# Designing a minibinder against Endonuclease VII

The target is Endonuclease VII from Caudoviricetes.

Target sequence: MATATVRTCQQCSAKFSRTSRSQSLQLCQDCDGVYARCIRCGEFKSTDLFNAHKSRRNGIDNKCRECDADRKLRERYGISLAEYKDLLDEQDGKCAICHTVAKLHVDHCHVTGKKRGLLCSQCNTAIGLLKEDLNLLSRAAEYLELHH

Starting binder: MMHKVEKVRRQLDELEPIVAGQSPEFQDAYYRIRSTYQGVQEELSGIAERRRRGPAAGRSAEDEQADREMEEVAELLLESNIRKAEKLFAIARS

Folding the sequences together gives this model.
Amino acid sequence: MATATVRTCQQCSAKFSRTSRSQSLQLCQDCDGVYARCIRCGEFKSTDLFNAHKSRRNGIDNKCRECDADRKLRERYGISLAEYKDLLDEQDGKCAICHTVAKLHVDHCHVTGKKRGLLCSQCNTAIGLLKEDLNLLSRAAEYLELHH
Amino acid sequence: MMHKVEKVRRQLDELEPIVAGQSPEFQDAYYRIRSTYQGVQEELSGIAERRRRGPAAGRSAEDEQADREMEEVAELLLESNIRKAEKLFAIARS
Repeated sequence: MATATVRTCQQCSAKFSRTSRSQSLQLCQDCDGVYARCIRCGEFKSTDLFNAHKSRRNGIDNKCRECDADRKLRERYGISLAEYKDLLDEQDGKCAICHTVAKLHVDHCHVTGKKRGLLCSQCNTAIGLLKEDLNLLSRAAEYLELHH
Repeated sequence: MMHKVEKVRRQLDELEPIVAGQSPEFQDAYYRIRSTYQGVQEELSGIAERRRRGPAAGRSAEDEQADREMEEVAELLLESNIRKAEKLFAIARS
């Protein structure tokens, strides 16, 4: 038989006592179900900031959307979410070449490994097909100018 | 998503009458926010249309995934716009 232990809500600092095993050890009744702790950043956040997860006890993922986005970006492009947001802000949400709003890919120099900026799919593919070669790109532009 | 679309729209509407009286840097920042907002609206409208047409138009799972990914980007851009517009309001009040 568990004794009633006075606990401090980790979100609002209110004192509470656990009266059943289904009750949170970390959150008072007012915060339980409204806030969840992200296992990645450790912060309590509104449950609205978590994706649905049908296999979880509370129906939501144990990582907030921000931490999940950060993980995906690091895995796919090797950059943090903060770095991606900085590039987006610098480019006003637009491809660095054609200036259209689109889903943008992280571009990087194959020689140095440095990230150059964000490109739409079409521009990213185009420079790749021309081997990222400035001389080849210049000759392509000269060809189009001469034969327009 | 729709709440952020509406918030940016309101911010731009509230800023518009004061833009001409502000510095060139303020005006440039305003029109950059507006241009990005217009691009986001165009992308969201395209997504909505593709979803309405659905399987009859040959829509694949990959197409739906690409649209979900674009919606995630759109949300980030709207959040950025909200912050940038708030900075412009702060400048106008000073």

Nothing here was measured: every structure and every effect on binding is a model's prediction.

## Round 1: Position 35

Binder S35, in helix 2, hydrogen-bonds to target K94. Is S to Y at position 35 tolerated without loss of affinity?

Result: No, predicted affinity falls sharply, and the model cannot place the binder reliably. Tyrosine keeps a hydroxyl, but its large ring probably does not fit where serine meets K94.

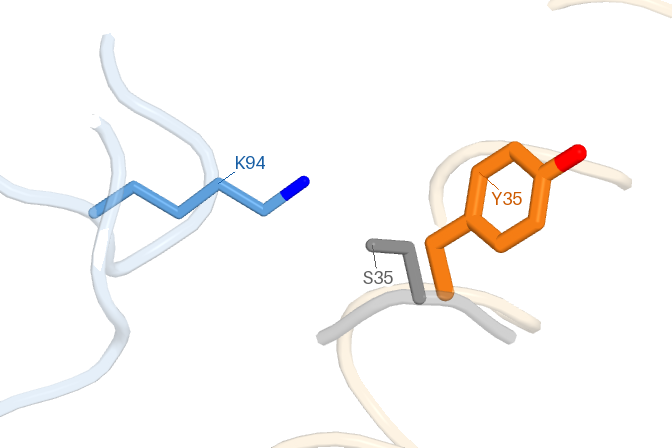
S to Y at position 35 beside target K94, with the old side chain gray, the new one orange and target residues blue. Only one of the repeated predictions is pictured each time, with dashes for its possible hydrogen bonds; some don't hold up in repeat predictions, and the text doesn't count them.

## Round 2: Position 43

Consider E to D at position 43, where the binder's helix 2 grazes target V101. Does it raise, lower or preserve binding?

Result: It lowers predicted binding greatly, leaving the pose uncertain. Aspartate has the same charge but is one carbon shorter, so reach may matter here.

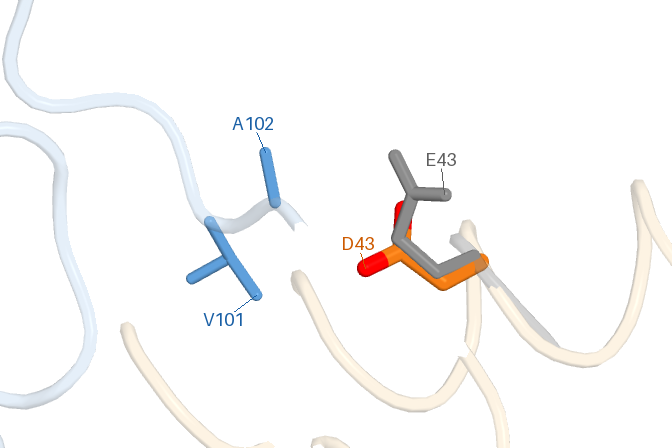
E to D at position 43, overlaid on the earlier pose, with target V101 and A102.

## Round 3: Positions 77 and 80

In binder helix 3, L77 rests against target L88 and G93, and S80 hydrogen-bonds to target D89. Do L to R at position 77 and S to T at position 80 together make a weaker binder?

Result: Yes, much weaker by prediction, with no dependable pose. Arginine may bring charge into a nonpolar contact, and threonine's methyl may crowd D89, but their effects cannot be separated.

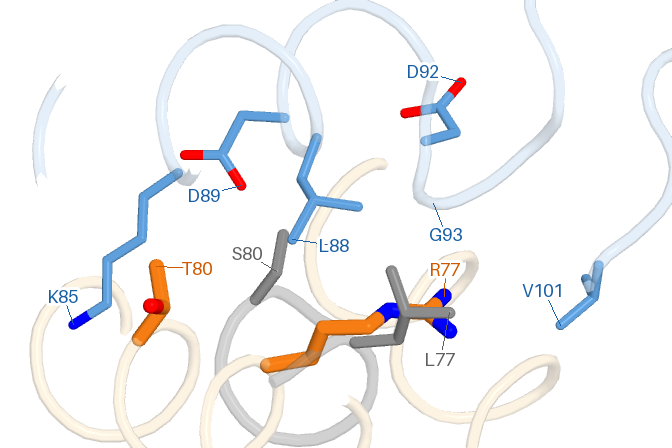
L to R at position 77 and S to T at position 80, with target K85, L88, D89, D92, G93 and V101.

## Round 4: Position 42

Binder E42, in helix 2, has no lasting contact with the target. How would you characterise the impact of E to Q at position 42 on the bound state?

Result: The modelled bound state is stabilised, and this becomes the best design so far. Q42 makes no lasting contact either, so the contacts do not explain the gain from removing this negative charge.

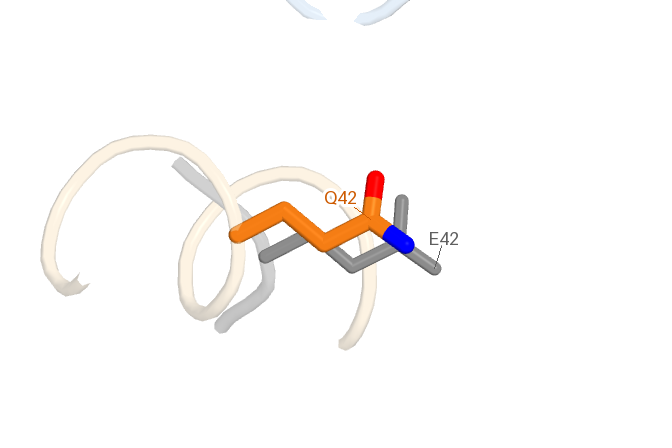
E to Q at position 42, with no target residue close enough to draw.

## Round 5: Positions 43 and 73

Binder E43 brushes target V101, while V73, in helix 3, lies against target K103. Should you prioritize a binder with E to Q at position 43 and V to A at position 73?

Result: Yes, predicted binding rises, and both substitutions join Q42 in the best design so far. Q43 hydrogen-bonds to the backbone of V101, and A73 still meets K103, although binder E69 loses its salt bridge to that lysine. Glutamine's amide can donate a hydrogen bond, unlike charged glutamate. That may help, but neither substitution can be credited alone.

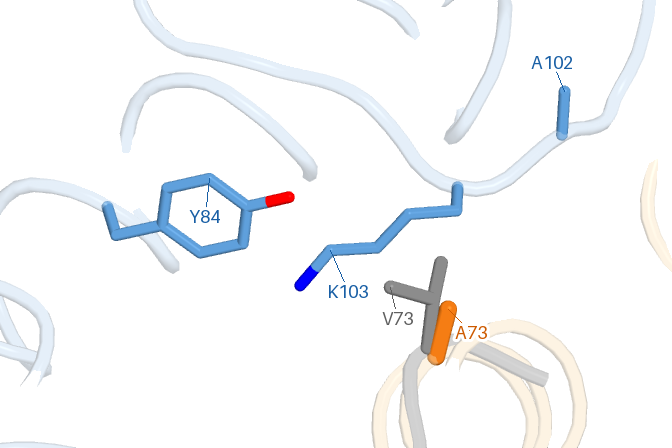
V to A at position 73, with target Y84, A102 and K103.

## Round 6: Position 59

Binder R59 sits in a loop and has no persistent target contact. Is R to Y at position 59 tolerated without loss of affinity?

Result: Yes, predicted affinity is about the same. Tyrosine also finds no steady partner, which probably explains the indifference. The best design so far keeps R59.

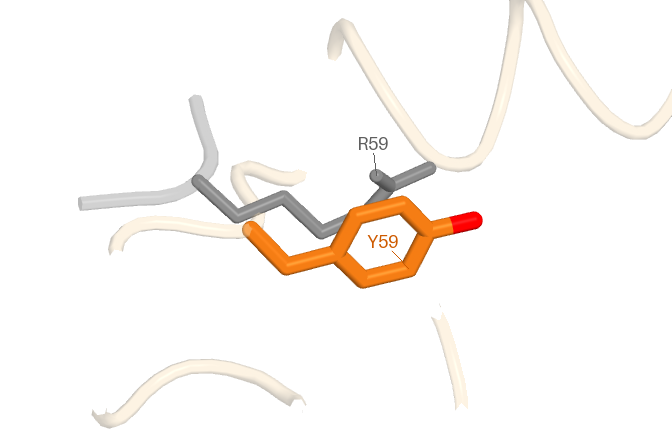
R to Y at position 59, with no target residue near enough to show.

## Round 7: Position 43

Consider Q to L at position 43, where the binder hydrogen-bonds to the backbone of target V101. Does it raise, lower or preserve binding?

Result: It lowers predicted binding steeply, and no trustworthy pose emerges. Leucine's side chain cannot hydrogen-bond, suggesting that this site needs a polar tip as well as reach.

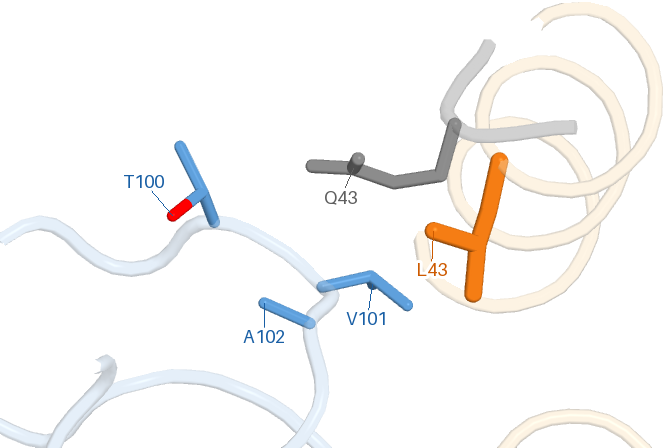
Q to L at position 43, with target T100, V101 and A102.

## Round 8: Positions 69 and 77

In binder helix 3, E69 leans on target K103, and L77 on target L88 and G93. Do E to T at position 69 and L to F at position 77 make a weaker binder?

Result: Yes, predicted binding is far weaker and the placement is unclear. Phenylalanine may be too bulky, or threonine too short to reach K103. Either or both could be responsible.

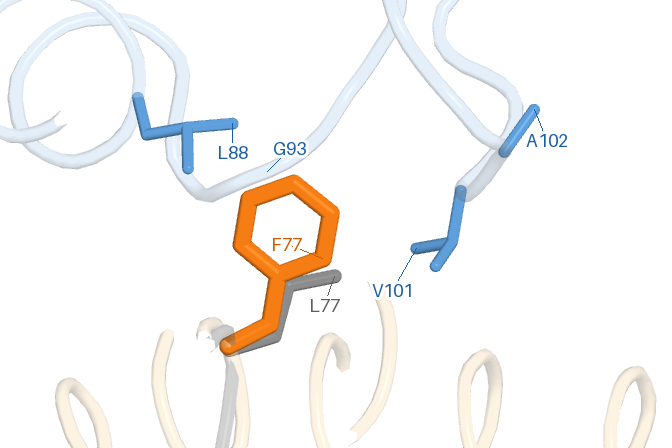
L to F at position 77, overlaid on the earlier pose, with target L88, G93, V101 and A102.

## Round 9: Position 39

Binder G39, in helix 2, makes only glancing contact with target V101. What impact does G to S at position 39 have on the bound state?

Result: The modelled bound state is strongly destabilised, with no convincing pose. The helix may pass so close to the target that even a small side chain gets in the way.

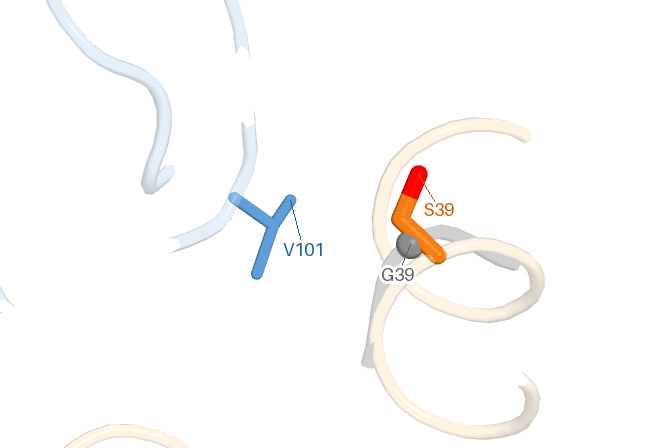
G to S at position 39, beside target V101.

## Round 10: Position 32

Binder R32, in helix 2, lies against target D92 and forms a salt bridge with it. Should you prioritize R to Y at position 32?

Result: No, predicted binding falls a long way, and the model is unsure where the binder sits. Neutral tyrosine cannot replace the charge pairing, the likely source of the loss.

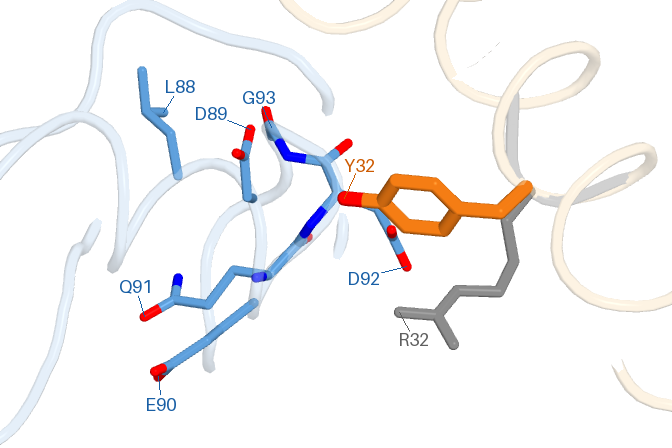
R to Y at position 32, overlaid on the earlier pose, with target L88, D89, E90, Q91, D92 and G93.

## Round 11: Positions 35 and 76

Binder S35 hydrogen-bonds to target K94, and L76, in helix 3, nestles against target L88. Are S to R at position 35 and L to K at position 76 tolerated without loss of affinity?

Result: No, much predicted affinity is lost, along with any reliable pose. Arginine is large, like the earlier tyrosine, and may also repel K94. Lysine puts charge into a nonpolar contact. The pair does not reveal which matters more.

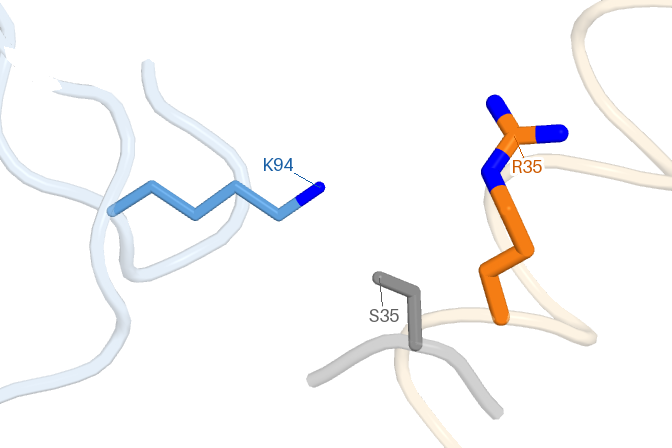
S to R at position 35, beside target K94.

## Round 12: Position 84

Binder K84, in helix 3, touches target D89, hydrogen-bonds to its backbone and forms a salt bridge with target D92. Consider K to G at position 84. Does it raise, lower or preserve binding?

Result: It lowers predicted binding. The binder adopts a different pose, in which G84 has no stable contact. Losing the charged side chain probably removes an anchor, and glycine may also loosen the helix.

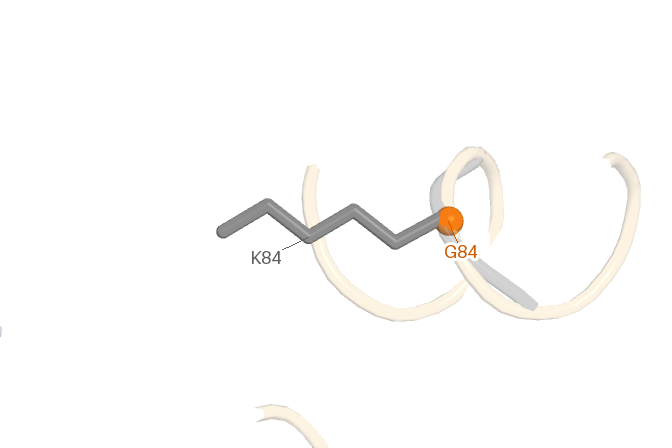
K to G at position 84, with the earlier binder overlaid on the variant's pose and no target residue close enough to draw.

## Round 13: Position 43

Binder Q43 hydrogen-bonds to the backbone of target V101. Does Q to T at position 43 make a weaker binder?

Result: Yes, far weaker in the prediction, and the pose is unresolved. Threonine is polar but short. Taken with aspartate and leucine, this suggests that the position needs both length and polarity, which glutamate and glutamine share.

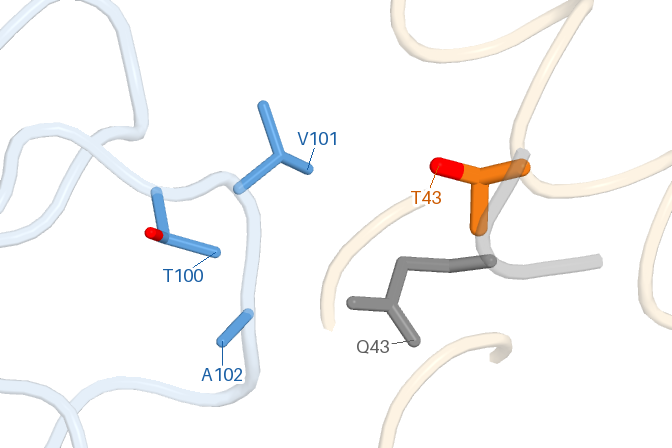
Q to T at position 43, with target T100, V101 and A102.

## Round 14: Position 80

Binder S80 hydrogen-bonds to target D89. How would you characterise the impact of S to K at position 80 on the bound state?

Result: The modelled bound state is destabilised. K80 only skims target K85 and D89, and the hydrogen bond is gone. Despite its complementary charge, lysine seems too long to pair with D89 from here, and K85 may repel it.

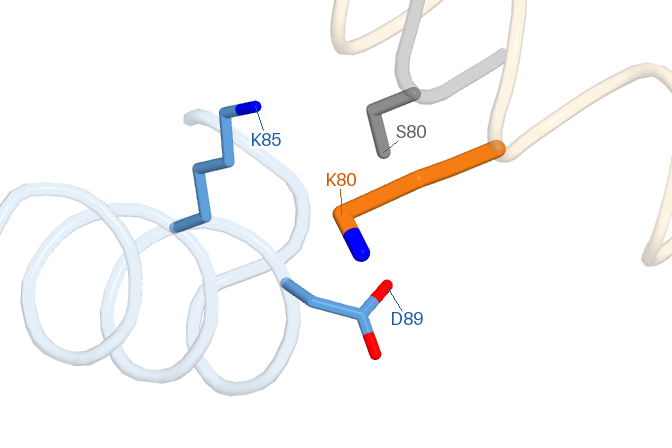
S to K at position 80, with target K85 and D89.

## Round 15: Position 77

Binder L77 sits against target L88 and G93. Should you prioritize L to I at position 77?

Result: Yes, predicted binding rises, and I77 enters the best design so far. It touches the same two residues, while binder L76 loses contact with L88. Isoleucine keeps leucine's size and nonpolar character, unlike the arginine and phenylalanine tried in pairs. Its different branching may fit better, though the contacts alone do not show why.

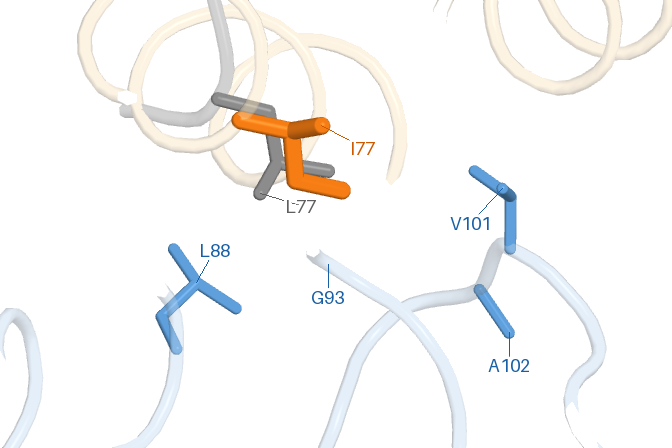
L to I at position 77, with target L88, G93, V101 and A102.

## Round 16: Position 40

Binder V40, in helix 2, lightly touches target V101. Is V to F at position 40 tolerated without loss of affinity?

Result: No, predicted affinity drops heavily. The binder takes another pose, with F40 against target Y84, K85 and L88. The ring probably cannot fit the original arrangement, and its new contacts do not compensate.

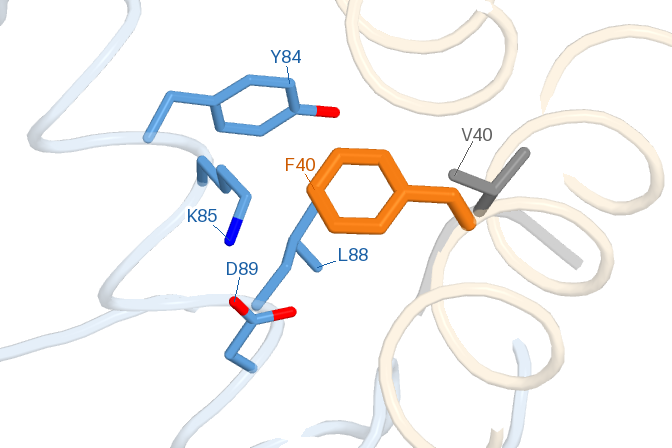
V to F at position 40, with the earlier binder overlaid on the variant's pose and target Y84, K85, L88 and D89.

## Round 17: Positions 76 and 83

In binder helix 3, L76 now rests on target Y84, and R83 forms a salt bridge with target D89. Consider L to V at position 76 with R to H at position 83. Do they raise, lower or preserve binding?

Result: They lower predicted binding greatly. In a changed pose, V76 meets target R65, E66 and L81, while H83 has no lasting partner. Valine's shorter reach and histidine's mostly neutral ring may both contribute, but neither is tested alone.

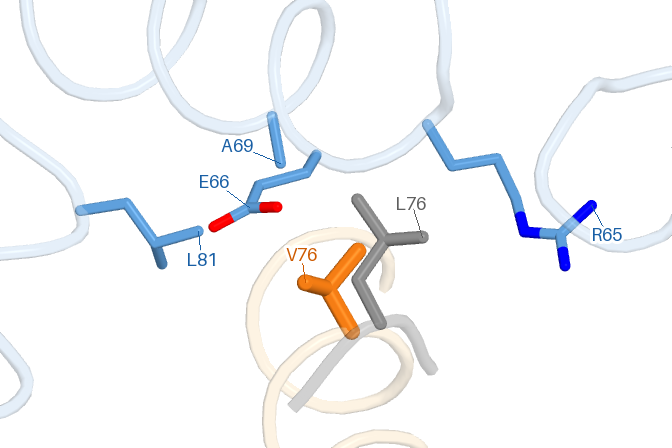
L to V at position 76, with the earlier binder overlaid on the variant's pose and target R65, E66, A69 and L81.

## The final design

The best design overall comes from round 15 and carries E to Q at positions 42 and 43, V to A at position 73, and L to I at position 77. It is predicted to bind far better than the starting binder, with a confidently modelled interface.

Final binder: MMHKVEKVRRQLDELEPIVAGQSPEFQDAYYRIRSTYQGVQQQLSGIAERRRRGPAAGRSAEDEQADREMEEAAELILESNIRKAEKLFAIARS

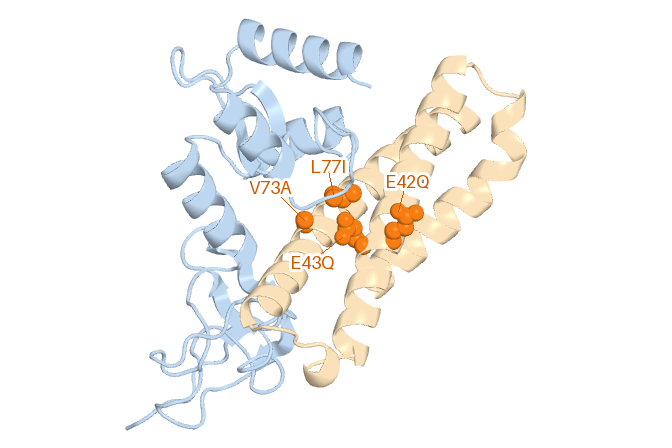
The final complex, with the target pale blue, the binder pale orange and side chains that differ from the start as orange spheres.

## What this target wants

The predictions favor positive side chains facing the target's aspartates: binder R32 and K84 for D92, and R83 for D89. They also favor small polar residues for close hydrogen bonds, with binder S35 meeting target K94 and S80 meeting D89. Binder T36 bonds to the backbone of D92, though it is never varied. Position 43 appears to need a long polar side chain, with glutamine reaching the backbone of target V101.

In the modelled interface, helix 3 supplies the nonpolar contacts: binder I77 against target L88 and G93, L76 against Y84, A73 against K103, and the untested M70 against A102 and K103. Isoleucine is preferred to leucine at 77, and glutamine to glutamate at 42, although that position has no steady contact.

The predictions argue against added bulk at binder positions 35, 39, 40 and 80, short or nonpolar residues at 43, and removing the positive charge at 32 or 84. Charge at 76 or 77, valine at 76, an aromatic ring at 77 and histidine at 83 also look unfavorable, but that evidence comes only from paired substitutions.